The target was a YokU family protein from Bacillaceae, possibly a single domain of it: MQCKWCNSVNAFDSLEPAYWELPDGTRAVEMKDVPSIKCPDCDMVYIEEDMIEKIETHLMLINTKNLGATFTFKEFMDQPTLLKKNYFALNENS

The starting binder was a nanobody (VHH) of 126 residues: QVQLVESGGGLVQAGGSLRLSCAVSGRTFSDLTVGWFRQAPGKEREFVATIRVRSGLRLYADSVKGRFTISRDTAKNMVFLQMNSLKIEDTALYYCAVSLDTSVIKIGPDYGYDYWGQGTQVTVSS

Backbone model:
């Protein structure tokens, strides 16, 4: 794929660690295996905006108490969102 | 447009700690990505750590993971680099730099960093 920075066509998908402060400000967490792009020609490693937005949106929608200090992107994305339960609870046999 | 002033460098023994500071002015701080880079004599400037100020998203070079921590204080418009377990190879002139583009975060060459400080020297002795 094309590198965003050097116009190489040799960039490829990679899995990298990244660190976030939780929305409540209580702690920083390590997320492993974050989908990233690596360019072998300029050595740039980067996370694109749509992935950053996906992760940060999901952080606002889940209960983070069960994740600990270190977890994978897959474990993170597998957490149930709070909004889904509220919709079904409101629609049940009233 | 953006002014950057580094401080906190000095002489420290191997295994010791230092905390670098970068004061940022001239733009809304929360809209910035701030990075630390370093340059040893005769070497190319290399990436150390970066933080997306709004969200606290942080990345580190492999050579400093577990030893260095980047952080920010939004009330003071400051970014910090806490350096622990310092090694002789950490000796360098340390620069803070600002990127105005927060749409992506990156490790590697200093492409896309728009404003730079003058640097603060860190010297690690045996």

The nanobody sat against the target's strands and a neighboring helix. Its CDR3 paired backbone to backbone with target V45 and I47 and lay against W5, C42 and M44. Its CDR2 paired with target Y19, covered A18, W20 and I52, and reached E56 on the helix, while framework R72 formed a salt bridge with target E21.

All structures and changes in binding described here came from computation, and none was checked by experiment. Residues are numbered sequentially along each chain, with no antibody numbering scheme. Every mutation was made in the binder, and each step was built on, and compared with, the best design so far.

## Step 1: I105W

I105W replaced a CDR3 isoleucine that lay against target I47 and shared a backbone hydrogen bond with it. Computed binding went down. The tryptophan kept neither contact and only grazed V45, which suggested that the indole was too bulky for the strand pairing. I105 was retained.

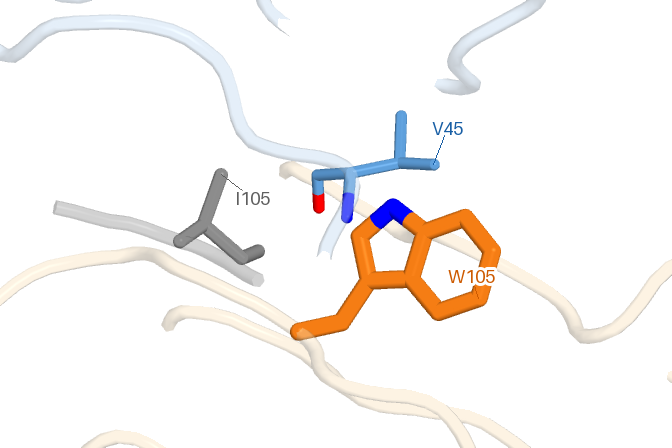
I105W near target V45, with the old binder laid onto the new pose, the old side chain in gray, the new one in orange and target residues in blue. These views use one predicted model apiece and draw its polar contacts as dashes; some don't hold up in repeat predictions, and the text doesn't count them.

## Step 2: L59R/G108R

L59R/G108R put arginines in place of a CDR2 leucine resting on target A18 and a CDR3 glycine that skimmed D43 and M44. The design scored far below the start and was dropped. It could not be placed reliably on the target, so no contacts could be read. Either long, charged side chain might have been responsible.

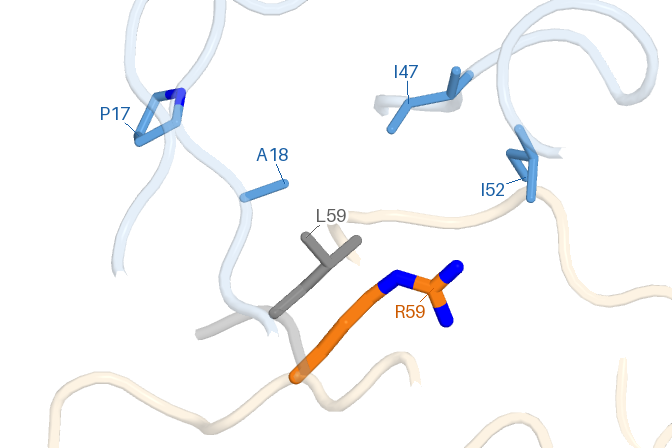
L59R with target P17, A18, I47 and I52.

## Step 3: V104I/G108A

V104I/G108A added a carbon both to V104, which leaned on target W5, and to G108, beside D43 and M44. Predicted affinity fell, and neither mutation was kept. I104 met I52 instead of W5, and A108 settled on M44, while binder P109 lost its contact with C42. The loop may have shifted to make room, though the cost could not be assigned to either mutation.

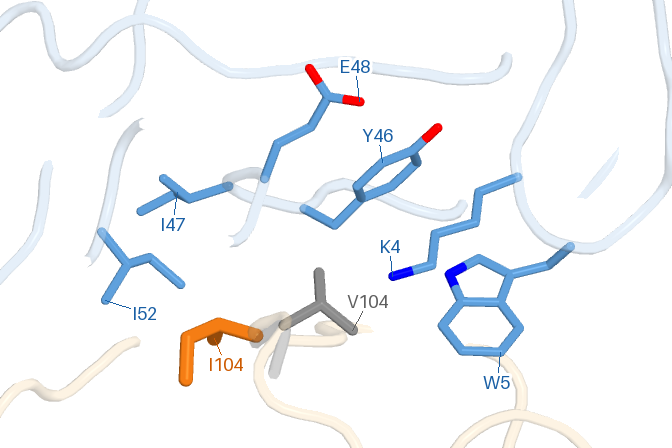
V104I among target K4, W5, Y46, I47, E48 and I52.

## Step 4: V104L

V104L changed only the valine against target W5. This design also scored below the start. The leucine left W5 and merely brushed Y46, I47 and I52, although binder I107 gained packing against V45. A larger aliphatic group apparently gave up one contact without finding a good substitute, and the valine stayed.

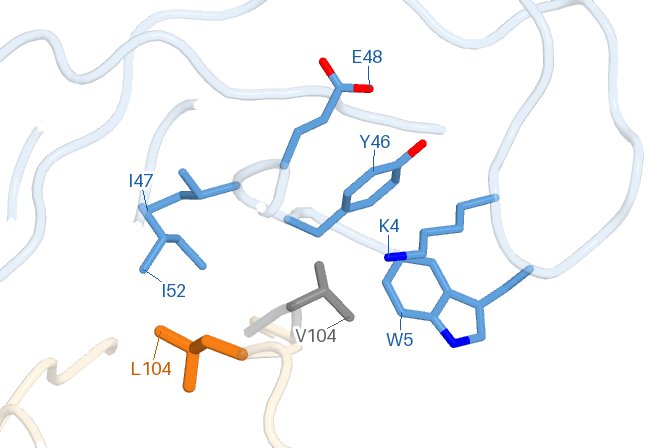
L104, introduced by V104L, with target W5, Y46, I47 and I52.

## Step 5: G112Q

G112Q gave a side chain to a CDR3 glycine at the margin of target W5. Computed binding went down sharply, and the mutation was discarded. The modelled pose was too uncertain for contacts to explain the loss, but the loop may have needed glycine's small size or backbone freedom.

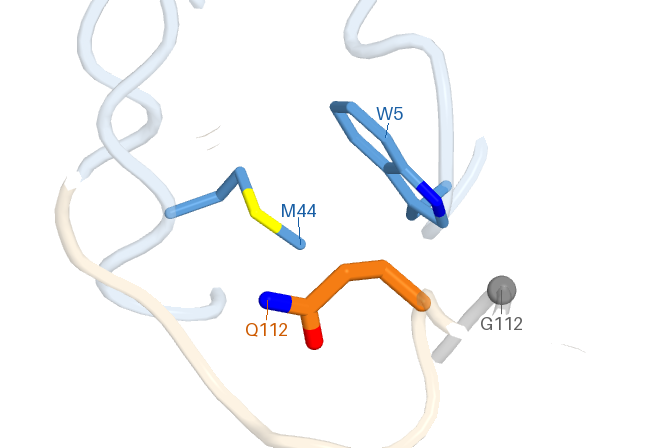
G112Q beside target W5 and M44.

## Step 6: V104D/I105M

V104D/I105M altered the neighbors that contacted target W5 and I47, respectively. Predicted affinity rose, making this the best design so far. D104 formed a salt bridge with K4, lay against Y46 and E48, and hydrogen bonded to the backbone of E49. M105 preserved the pairing with I47 while its side chain reached I52. Binder Y111 gained contact with C42, and binder R52 lost its salt bridge with E56. The new polar contacts were a plausible source of the gain, but the two mutations were not separated.

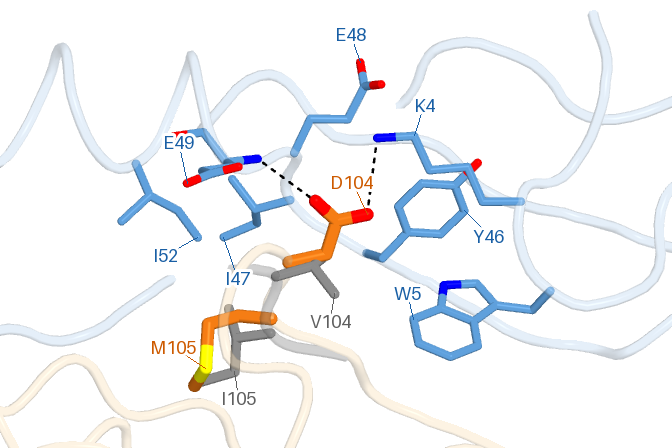
V104D/I105M with target K4, Y46, I47, E48, E49 and I52.

## Step 7: D104Y

D104Y removed the carboxylate that engaged target K4 and the E49 backbone. Computed binding held about level. The tyrosine spread across K4, W5, Y46 and E48, and binder R52 regained its contacts with I52 and E56. The salt bridge to K4 therefore seemed replaceable by broader packing over the same patch. D104 was carried forward.

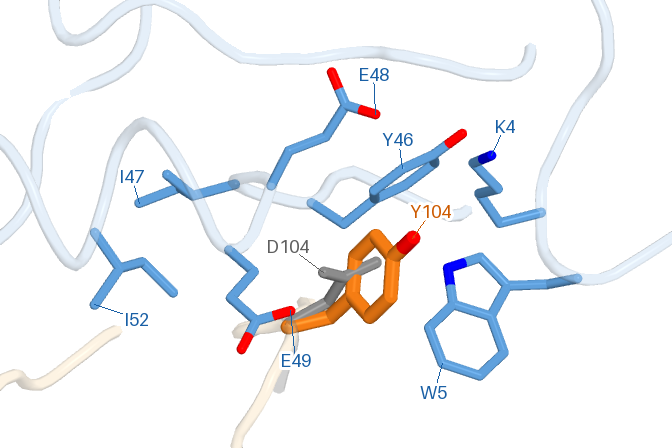
D104Y against target K4, W5, Y46 and E48.

## Step 8: I107M

I107M changed a CDR3 residue whose contact was a backbone hydrogen bond with target V45. The design scored above the best design so far and replaced it. Methionine kept that bond and added side-chain packing against V45, while binder K65 lost a contact with Y19. The longer, flexible chain probably reached hydrophobic surface that the branched isoleucine covered poorly.

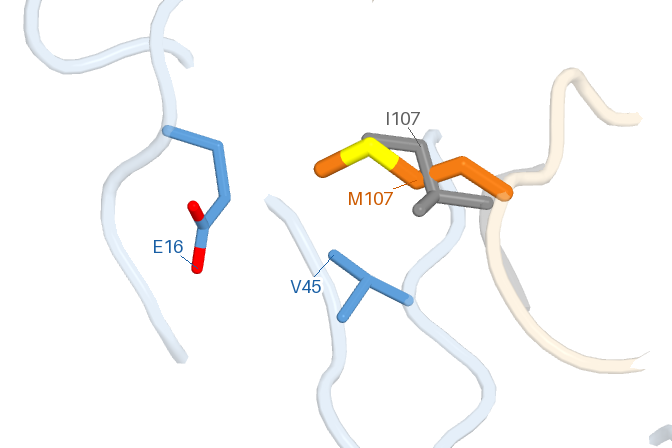
I107M near target E16 and V45.

## Step 9: G56N/D104L

G56N/D104L combined a change at a CDR2 glycine, loosely adjoining target Y19, W20 and E21, with removal of the aspartate paired with K4. Predicted affinity fell steeply, and both were rejected. N56 hydrogen bonded to E21, but binder R72 lost its salt bridge to that residue. L104 took over the backbone bond to I47 from M105, and binder D101 moved in on K4 and W5. This suggested that CDR3 had slipped along the target strand, although either mutation could have contributed to the loss.

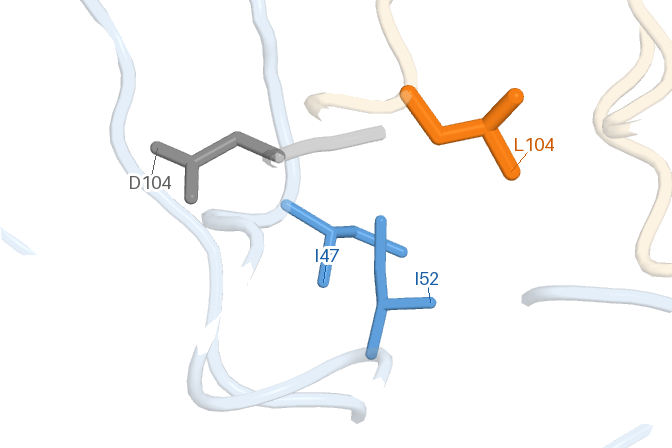
D104L near target I47 and I52, with the old binder laid onto the new pose.

## Step 10: R58A/S103T

R58A/S103T shortened an arginine that paired with the backbone of target Y19 and lay across Y19 and E21, and enlarged a serine against E49. The design scored about even with the best design so far and was not adopted. A58 still paired with and touched Y19, and T103 still met E49. Binder G56 gained a backbone bond to E21, while L57 lost contact with I52. The arginine side chain appeared dispensable, at least in this combination.

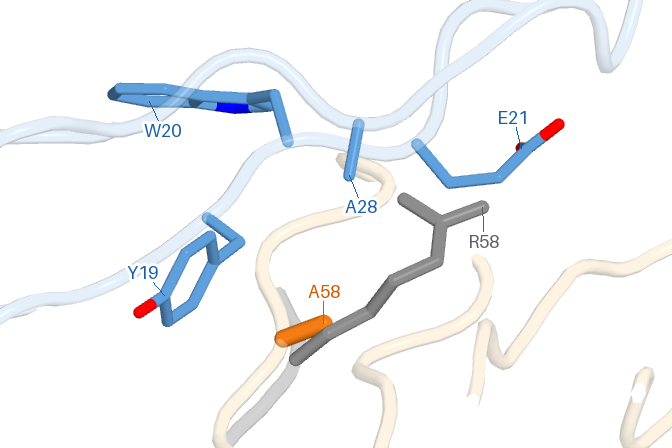
R58A with target Y19, W20, E21 and A28.

## Step 11: L57F

L57F enlarged the CDR2 leucine lodged against target W20 and I52. Computed binding went down by a wide margin. The phenylalanine kept both contacts and added A18 and I47, so lost contacts did not explain the result. A rigid ring may have overfilled this hydrophobic site. L57 remained.

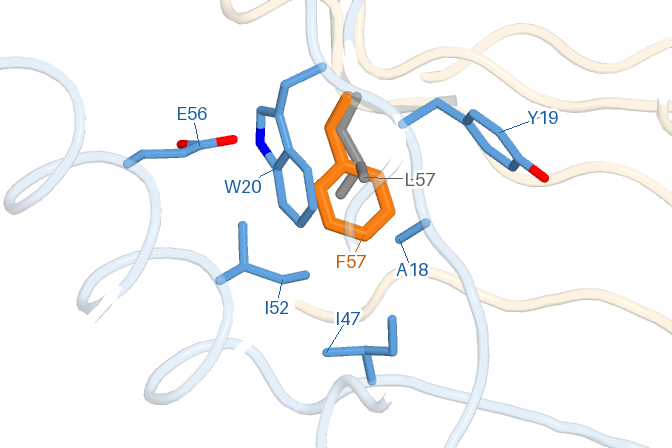
L57F among target A18, W20, I47 and I52.

## Step 12: L59R

L59R, this time alone, replaced the leucine on target A18. Predicted affinity fell heavily, and the leucine was kept. The arginine left A18 for I47, and binder R58 lost its packing on Y19, despite added CDR3 contacts with K4 and E49. A charged group probably suited this nonpolar patch poorly, which could also have accounted for step 2.

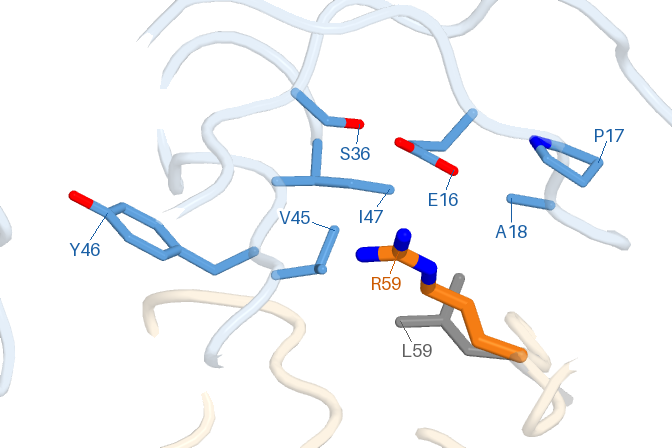
L59R with target E16, P17, A18, V45 and I47.

## Step 13: G56A

G56A added a methyl group to the glycine bordering target Y19, W20 and E21. Computed binding was essentially unchanged. The alanine touched E21, while binder R58 lost its packing on Y19. There seemed to be room for a small side chain but no net benefit, and G56 stayed.

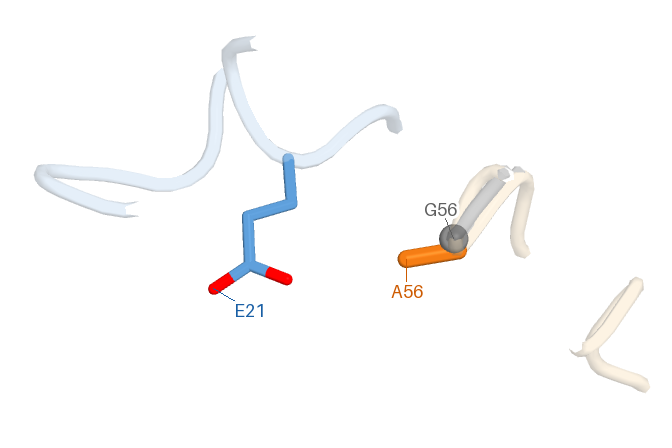
G56A next to target E21.

## Step 14: L59K

L59K placed a lysine where the leucine covered target A18. The design scored far below the best design so far and was set aside. K59 hydrogen bonded to the backbone of P17 but no longer covered A18. As with arginine, new contacts apparently could not make up for exchanging a hydrophobic side chain for a charged one.

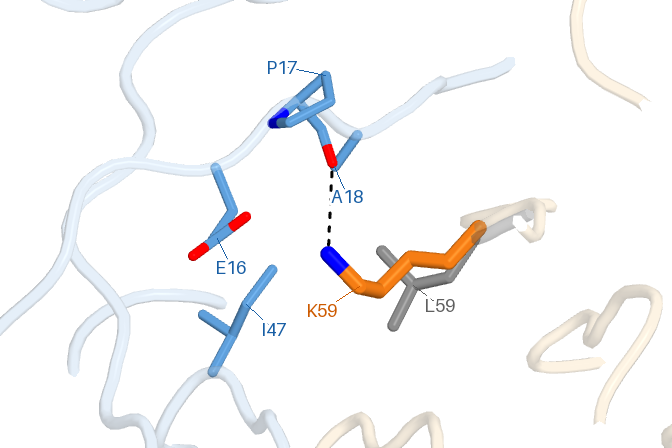
L59K near target E16, P17, A18 and I47.

## Step 15: R58F/S103G

R58F/S103G replaced the arginine lying across target Y19 and E21 and the serine against E49. Predicted affinity rose, and this became the best design so far. F58 retained the backbone bond to Y19 and packed against Y19, W20 and A28, while binder G56 formed a backbone bond with E21. G103 only skirted E49 and I52. An aromatic ring on this hydrophobic surface was an attractive explanation, but the flexibility of glycine might equally have helped CDR3.

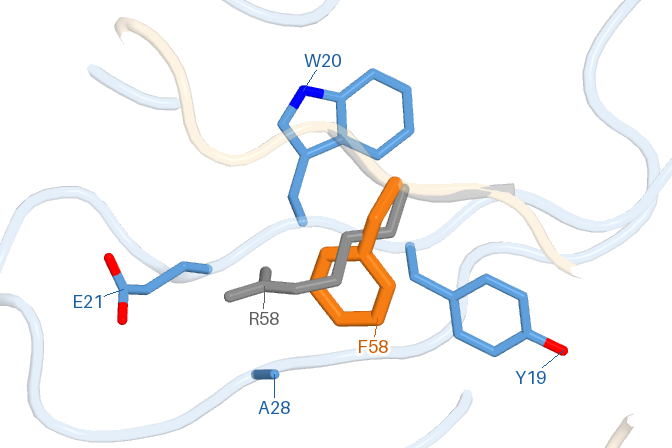
R58F against target Y19, W20, E21 and A28.

## Step 16: G56M/D104F

G56M/D104F changed the glycine now paired with target E21 and the aspartate that contacted K4, Y46, E48 and E49. Computed binding went down markedly, and neither mutation survived. M56 kept the backbone bond and added packing on E21. F104 lost the aspartate's contacts and instead bonded to the I47 backbone, as leucine had in step 9. Since tyrosine had been tolerated, size alone at 104 was an unlikely cause. The missing polar group or the enlarged residue at 56 could each have mattered.

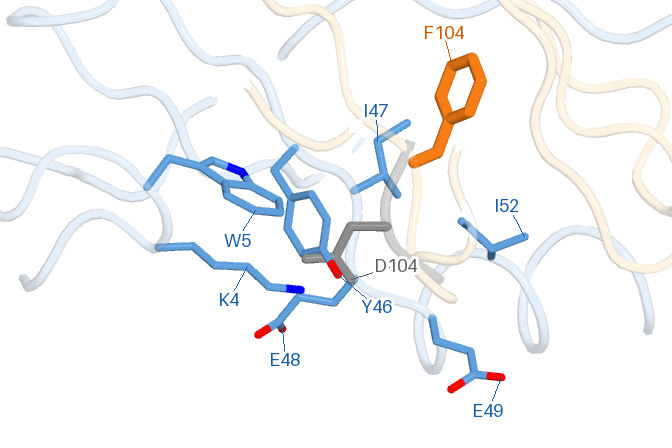
D104F with target K4, Y46, I47, E48 and E49.

## Step 17: R52N/L57F

R52N/L57F altered binder R52, by then only lightly touching target I52, and the leucine against W20 and I52. Predicted affinity fell a long way, and the pair was dropped. N52 made no lasting contact, and F57 again pressed against A18, W20, I47 and I52. L57F alone had been similarly costly, so the ring was the likelier cause.

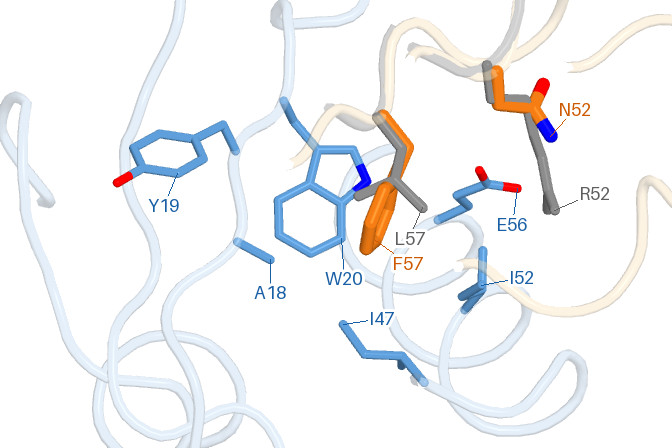
R52N/L57F with target A18, W20, I47, I52 and E56.

## Step 18: L57V/M105I

L57V/M105I shortened the leucine against target W20 and I52 and restored isoleucine at the position paired with I47. The design scored roughly level with the best design so far and did not replace it. V57 kept only W20, while I105 held the backbone bond and packed against I47 and I52. Binder R52 gained salt bridges with E49 and E56. These contacts may have offset the surface that valine left uncovered.

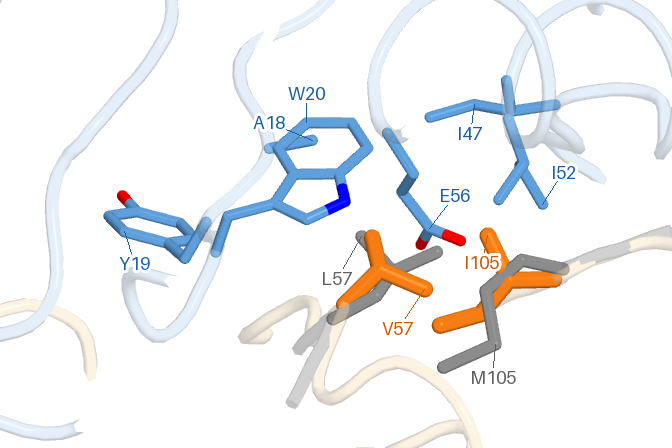
L57V/M105I with target W20, I47, I52 and E56.

The best design overall was that of step 15, carrying R58F/S103G/V104D/I105M/I107M: QVQLVESGGGLVQAGGSLRLSCAVSGRTFSDLTVGWFRQAPGKEREFVATIRVRSGLFLYADSVKGRFTISRDTAKNMVFLQMNSLKIEDTALYYCAVSLDTGDMKMGPDYGYDYWGQGTQVTVSS

It scored far above the starting nanobody, and its interface was predicted with confidence.

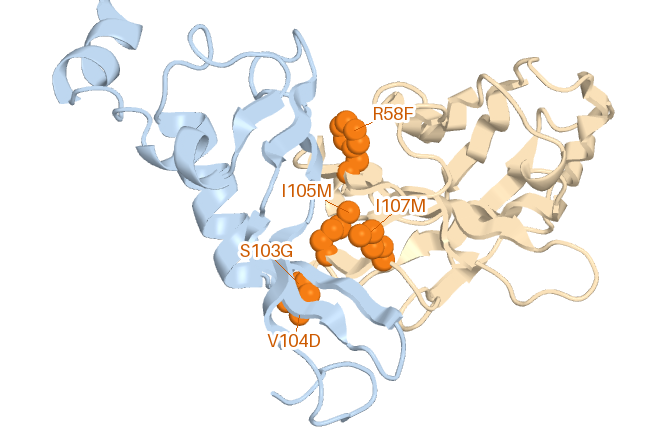
The final complex, with the target in pale blue, the binder in pale orange and the side chains that differ from the start as orange spheres.

## What the predictions favored

The predictions favored a binder that paired with the target's strands through both loops, with binder positions 56 and 58 bonded to target E21 and Y19, and positions 105 and 107 to I47 and V45. Around these bonds, binder K106, P109 and Y111 covered the patch formed by W5, C42 and M44, Y60 rested on Y19, and S55 and R72 made polar contacts with E56 and E21.

In CDR2, the preferred side chains were hydrophobic and closely fitted: a modest aliphatic residue at 57 against W20, leucine at 59 over A18, and phenylalanine at 58, the last tested only together with glycine at 103. Glycine or alanine suited position 56. In CDR3, the favored residues were aspartate or tyrosine at 104, facing K4, Y46 and E48, methionine or isoleucine at 105, and methionine at 107 against V45.

The predictions argued against positive charge at 59, aromatic rings at 57 and 105, and glutamine in place of G112. Designs with a larger, purely nonpolar residue at 104, or with anything but glycine at 108, also scored lower, though most carried a second mutation. Added contacts did not by themselves raise predicted affinity, and the gains came in designs that kept the strand pairing intact.